# Reading an interface: minibinder variants against HPr

The target is HPr from Mycoplasmatota, a small phosphocarrier protein of the bacterial sugar phosphotransferase system.

Target sequence: MKSFKATIIDPFGLHVRTATVLSSKMGGFKSKVTLKIVGGATADVKSIINLMSLAVKQNTAVEFIIEGEDEEKAYEELQKALKDNKLI

The site is a mostly helical surface, bordered by loops, that mixes nonpolar side chains with polar and charged ones. A minibinder of 90 residues meets it with helix 1, helix 2 and the loop between them.

Starting binder sequence: SEEEAEEEFEKNVKRKMNIVMETMTEKLVKKLGKKLDINDPKDLEKIQKELIKRLKKMDKVAKKIFAKAKPGTLEKAFEKAMKEAEKFVQ

Folding the sequences together gives this model.
Amino acid sequence: MKSFKATIIDPFGLHVRTATVLSSKMGGFKSKVTLKIVGGATADVKSIINLMSLAVKQNTAVEFIIEGEDEEKAYEELQKALKDNKLI
Amino acid sequence: SEEEAEEEFEKNVKRKMNIVMETMTEKLVKKLGKKLDINDPKDLEKIQKELIKRLKKMDKVAKKIFAKAKPGTLEKAFEKAMKEAEKFVQ
């Protein structure tokens, strides 16, 4: 299991464009990828509906939890995707 | 084993379902983007609310179709799910 905490800095939060990027990139991994609002609800990052339904706003503290056979590679790709898209 | 075959079929169903939902998301974003400006915060919020509403309907219809699928009929179920989900794009 790998996890890390971050703060969403995108002015629109985790919106349709960024949610689509995350779900598409994580969909290729076997690992479970979970986004947790600190002290709050969770979403399956691979599910566009789950991600958008959380309505994650700018400046929200979140935790990403990755668990599975390919968790190390999924962890690296998730961080890269978040940084490349200026979500964190 | 029979357990391994069932597990692989369930993974294939999930994969097909994800393709349906990703395809419909792209179509909806393009259609809603003709009327609303995705770069405008008010319009983006409207797009997302409408997206979630329609995608939930598509998800329910597609799940019913895939629930009836068997290994030999998965491709037909996928085609039917795509057709039925596309009705919610319009």

Every structure and outcome here is a computed prediction, and none comes from a binding measurement. Each design carries a mutation in the binder and is compared with the parent sequence, meaning the best design up to that point.

## 1. K56->N

Does the K56->N variant enhance binding to HPr? No, it is predicted to reduce binding. K56, in binder helix 2, lies against the target's I49, and with asparagine there the binder has no reliable placement. Lysine's long hydrocarbon stem may supply a nonpolar contact that a short amide cannot.

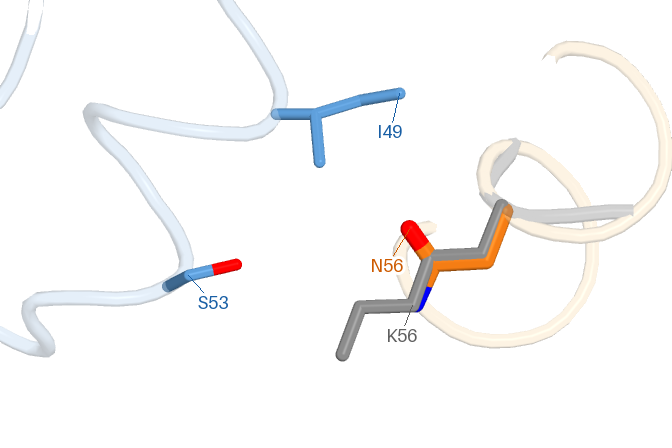
K56->N is laid onto the parent's pose, with the old side chain in gray, the new one in orange, and target I49 and S53 in blue. In every panel, a dashed line is a polar contact in that particular model; the description keeps to bonds found in a majority of the models.

## 2. I38->D

Would I38->D help or hurt the interaction with the target? It is predicted to hurt. I38, in the binder's loop, rests on the target's R17, whereas the aspartate variant yields no convincing complex. A negative charge might seem to suit arginine, but aspartate may be too short to preserve the packing.

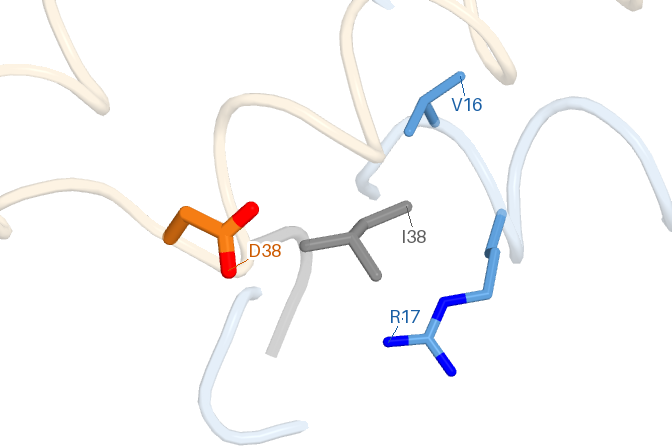
I38->D is overlaid on the parent's pose beside target V16 and R17.

## 3. Q48->Y

What happens to binding when the binder carries Q48->Y? Predicted binding deteriorates. Q48 in helix 2 touches target H15 and V16 and hydrogen bonds to the backbone of V16. With tyrosine, the binding arrangement becomes uncertain. A bulky ring probably cannot reproduce the fit and backbone bond of glutamine's flexible amide.

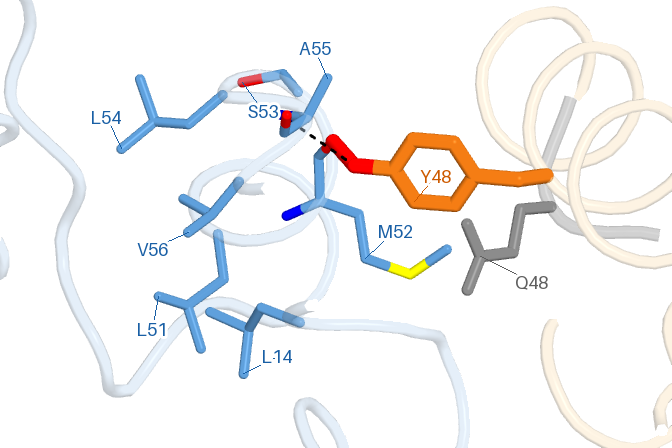
Q48->Y is shown with target residues including L14, M52 and A55.

## 4. L55->V

How would L55->V change the interaction with the target? It is expected to weaken it. L55 in helix 2 packs against target I49, and the valine variant cannot be placed with confidence. Valine is also nonpolar but is shorter, which suggests that reach matters here.

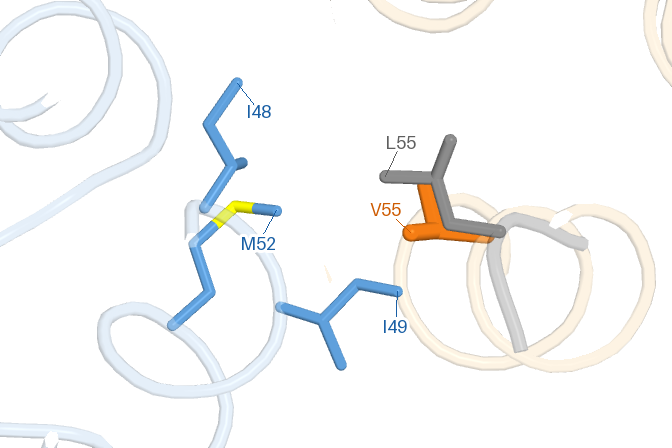
L55->V is laid onto the parent's pose near target I48, I49 and M52.

## 5. Q48->K

Does Q48->K enhance binding to the target? No, modelled binding falls. The parent's contacts with target H15 and V16 give way to a poorly defined complex. Lysine is long and flexible like glutamine, but its charged tip may be a poor substitute for a neutral amide against the target's backbone.

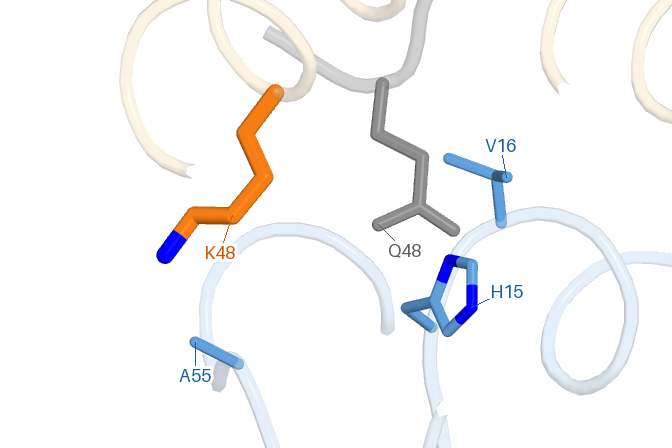
Q48->K appears with target H15, V16 and A55.

## 6. K56->E

Would K56->E help or hurt the interaction? It would hurt, according to the prediction. Lysine leans on target I49, while glutamate leaves the binder without a dependable pose. As with asparagine, a shorter stem bringing a polar group toward isoleucine may be the problem, although loss of the positive charge could also contribute.

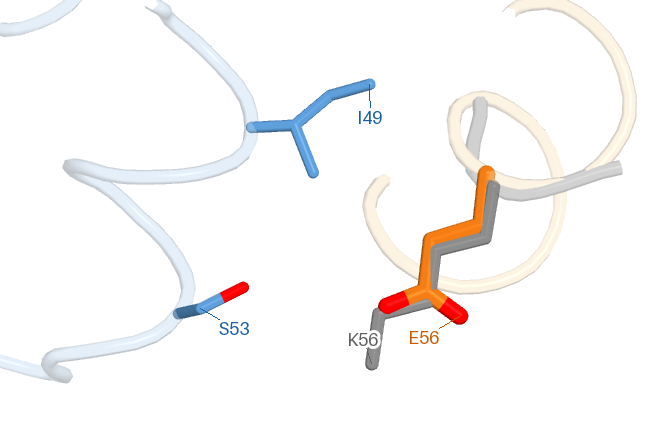
K56->E is drawn beside target I49 and S53.

## 7. I38->E

What happens to binding when the binder carries I38->E? Predicted binding improves. Glutamate at this loop position keeps the packing that isoleucine makes with target R17. Being one methylene longer than aspartate, it can plausibly lie along the arginine while offering an opposite charge. This design becomes the parent sequence.

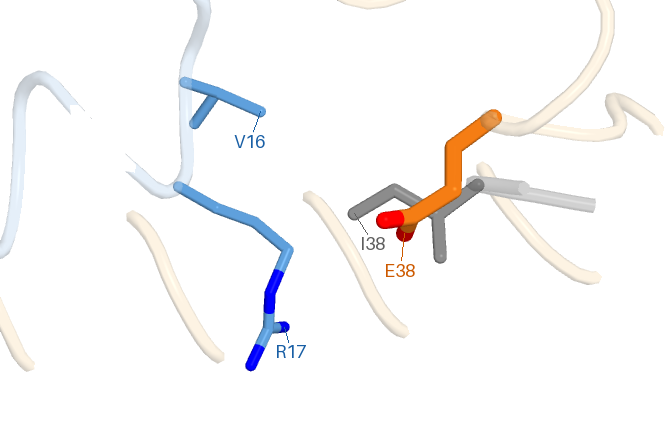
I38->E is shown with target V16 and R17.

## 8. V29->N

How would V29->N change the interaction? It is predicted to weaken it greatly. V29 in binder helix 1 sits against target V16, and no credible pose emerges with asparagine. The side chains are similar in size, so the likely cost is putting a polar amide in a nonpolar contact. The parent keeps V29.

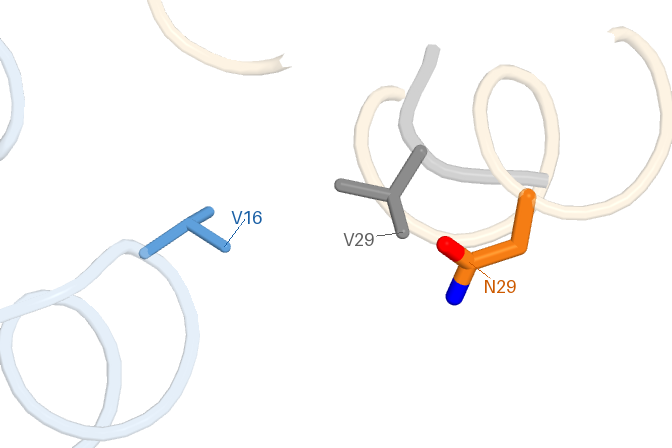
V29->N is overlaid on the parent's pose next to target V16.

## 9. E22->T

Does the E22->T variant enhance binding? Yes, predicted binding rises by a large margin. E22 in helix 1 touches target S24 and hydrogen bonds to it. Threonine gives up that bond but packs against both S23 and S24.

Elsewhere, binder N18 gains hydrogen bonds to the side chain and backbone of target S23, and binder E8 forms a salt bridge with target K30. A compact residue may let helix 1 settle more snugly against these small serines. T22 joins E38 in the parent sequence.

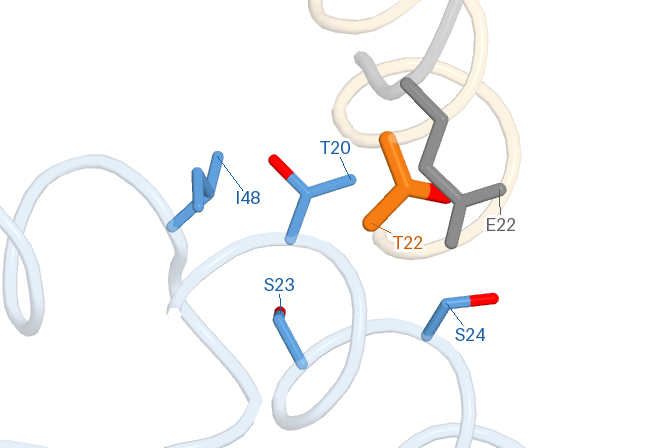
E22->T appears among target T20, S23, S24 and I48.

## 10. Q48->D

Would Q48->D help or hurt the interaction? It is expected to hurt badly. In this parent, Q48 contacts target H15, V16 and M52 and bonds to the V16 backbone. Aspartate instead bonds to target S47 and the backbone of I49, and the binder shifts.

The salt bridge from binder E8 to target K30 disappears, as does the packing of binder N18 on target G27 and binder M21 on target I49. The new hydrogen bonds apparently cannot make up for the lost arrangement.

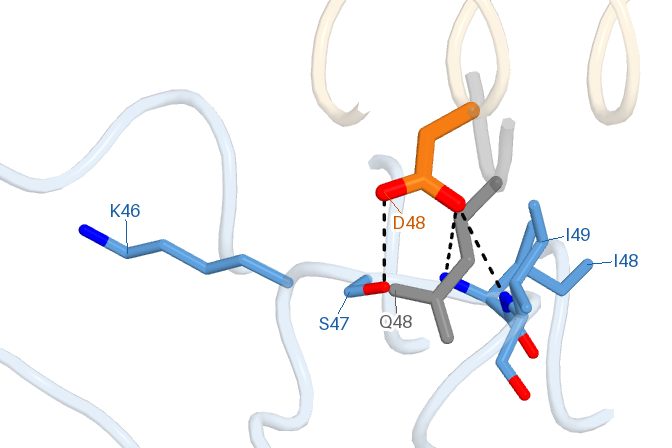
Q48->D is shown near target K46, S47, I48 and I49, with the parent laid onto the variant's pose.

## 11. K11->F

What happens to binding when the binder carries K11->F? Computed binding improves. K11 in helix 1 only grazes target K30, whereas phenylalanine lies across G28, F29 and K30. The ring probably adds useful packing surface, and it also removes a positive charge near the target's lysine. Although binder T25 loses touch with target T20, F11 is carried forward with T22 and E38.

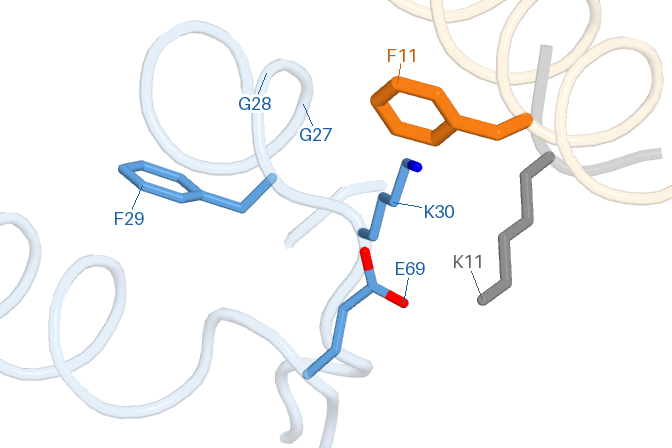
K11->F is drawn with target G27, G28, F29, K30 and E69.

## 12. Q48->W

How would Q48->W change the interaction? It would weaken it, by prediction. Tryptophan reaches target M52 and A55 but gives up H15, V16 and the backbone hydrogen bond. Binder T25 regains target T20, while binder E38 and P41 lose their packing on target R17 and F12, respectively. Extra bulk seems a poor trade for glutamine's specific fit.

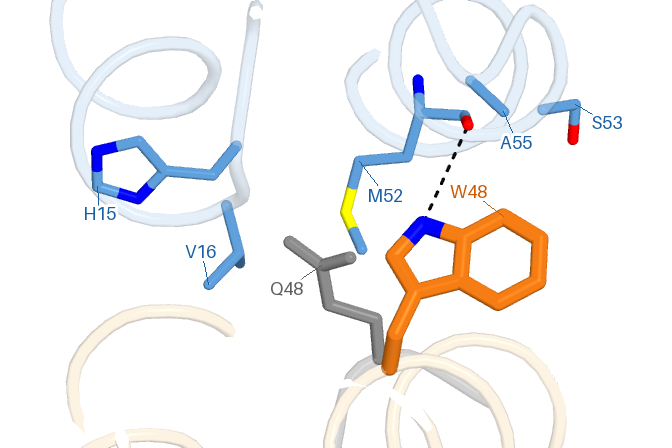
Q48->W appears with target H15, V16, M52, S53 and A55.

## 13. V29->Q

Does V29->Q enhance binding to HPr? No, it sharply reduces predicted binding. Valine's contact with target V16 is lost, and glutamine finds no lasting partner. The binder moves, bringing its E10 to target S47 and its K14 to the backbone of target S23. Meanwhile binder F11 leaves target F29 and K30, and binder E8 loses its salt bridge. Together with the asparagine result, this suggests that position 29 needs a nonpolar side chain.

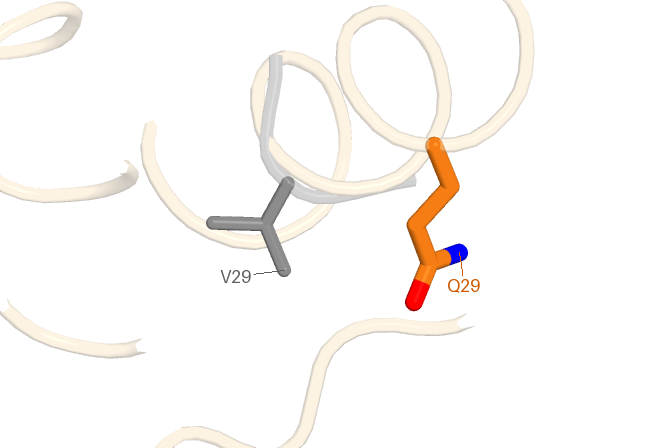
V29->Q is shown with the parent laid onto the variant's pose and no target residue close enough to draw.

## 14. E38->R

Would E38->R help or hurt the interaction? It is predicted to hurt. In the current parent, E38 both packs against target R17 and forms a salt bridge with it. Arginine makes no stable target contact, plausibly because the positive charges repel. Binder T22 and T25 pick up contacts with target I48, but packing on target F12, V16 and I49 is reduced.

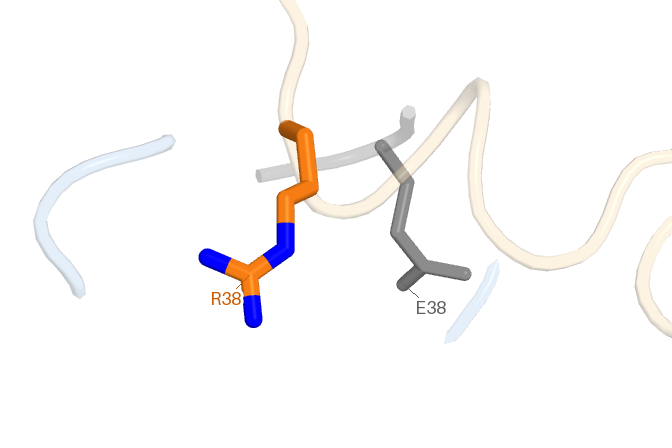
E38->R is shown with the parent overlaid on the variant's pose and no target residue within drawing range.

## 15. T22->Q

What happens to binding when the binder carries T22->Q? Modelled binding deteriorates. Like the earlier glutamate, glutamine hydrogen bonds to target S24 but lacks threonine's contact with S23. Binder T25 gains target I48, while binder E26 and E38 lose their packing on target T20 and R17, respectively. Since glutamine is neutral, size and shape appear to matter here beyond any effect of charge.

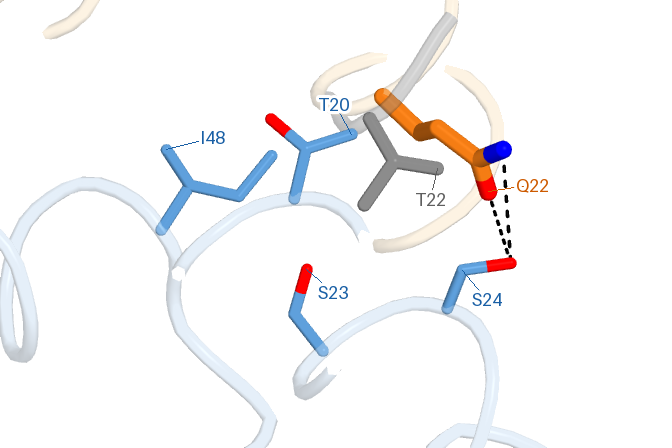
T22->Q is drawn among target T20, S23, S24 and I48.

## 16. E8->I

How would E8->I change the interaction? It likely wouldn't, as predicted binding stays about level. E8 in helix 1 forms a salt bridge with target K30, and isoleucine makes no persistent contact in its place. The bridge therefore seems to contribute little, as is common for charge pairs exposed to water. The parent retains E8.

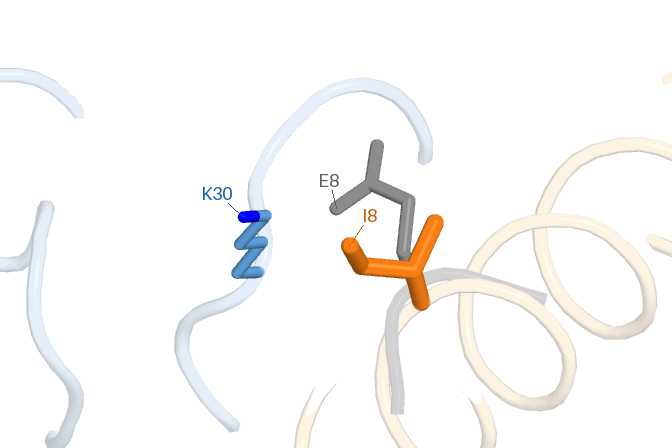
E8->I appears with target K30.

## 17. L51->F

Does the L51->F variant enhance binding? No, computed binding drops. L51 in binder helix 2 touches both V16 and M52 of the target, while phenylalanine keeps only V16. Binder T22 and T25 gain packing, but binder M21 loses target I49 and binder E38 loses its packing and salt bridge with target R17. The larger, flat ring may fit poorly enough to disturb other parts of the interface.

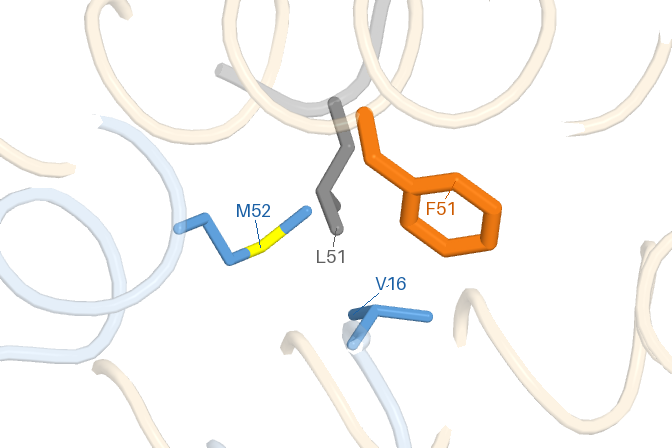
L51->F is shown with target V16 and M52.

## 18. I52->L

Would I52->L help or hurt the interaction? Neither, really, in the prediction. Binder I52 in helix 2 rests on target M52, and leucine keeps that contact while also reaching target I49. The added contact brings no clear benefit, suggesting that either of these equally sized nonpolar residues serves. I52 stays in the parent.

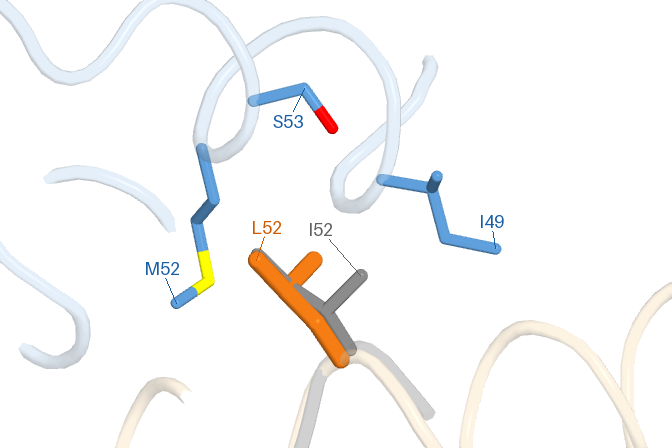
I52->L is drawn beside target I49, M52 and S53.

## 19. L55->K

What happens to binding when the binder carries L55->K? Predicted binding deteriorates severely. Lysine still touches target I49, though neighboring binder K56 no longer does, and binder T22 and T25 gain target I48. These contacts alone do not explain so large a drop. One possibility is the cost of placing a charge against a nonpolar surface.

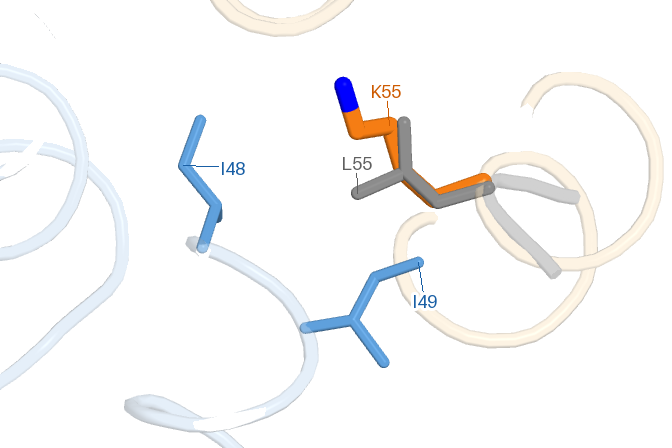
L55->K appears with target I48 and I49.

## The best design

The best design of the series carries K11->F + E22->T + I38->E. It is predicted to bind far better than the starting sequence, and its interface is modelled with confidence.

Final binder sequence: SEEEAEEEFEFNVKRKMNIVMTTMTEKLVKKLGKKLDENDPKDLEKIQKELIKRLKKMDKVAKKIFAKAKPGTLEKAFEKAMKEAEKFVQ

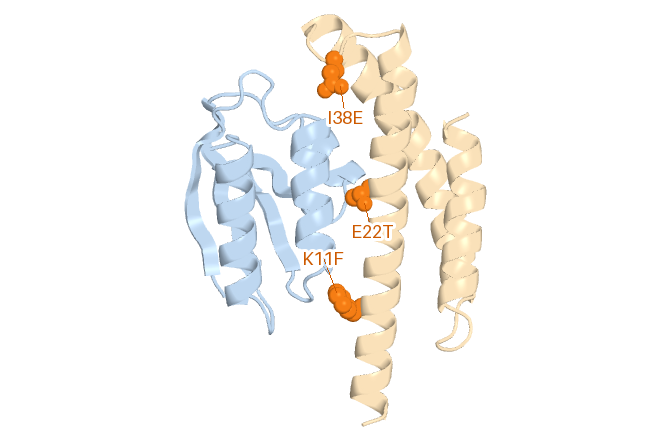
The whole final complex shows the target in pale blue and the binder in pale orange, with the side chains from K11->F + E22->T + I38->E as orange spheres.

## What HPr wants from a binder

The predictions favor nonpolar cover for target V16, I49 and M52. In the binder, that means valine at 29, leucine at 51 and 55, and isoleucine or leucine at 52, supported by the long stem of K56. Among these sits Q48, whose amide bonds to the backbone of target V16 and which outranks every replacement tried.

Around this core, the predictions favor an aromatic ring at binder position 11 against target G28, F29 and K30, a compact threonine at 22 against target S23 and S24, and glutamate at 38 beside target R17. Binder N18 adds hydrogen bonds to target S23 and K46, though no mutation tests their value. The salt bridge from binder E8 appears dispensable.

The predictions disfavor polar amides at binder position 29, a shorter or charged residue at 55, aromatic rings at 48 or 51, and charge at 48. They also argue against long polar side chains at 22, aspartate or arginine at 38, and asparagine or glutamate at 56. Across this site, a side chain's length and shape seem to matter more for predicted binding than simply adding another contact.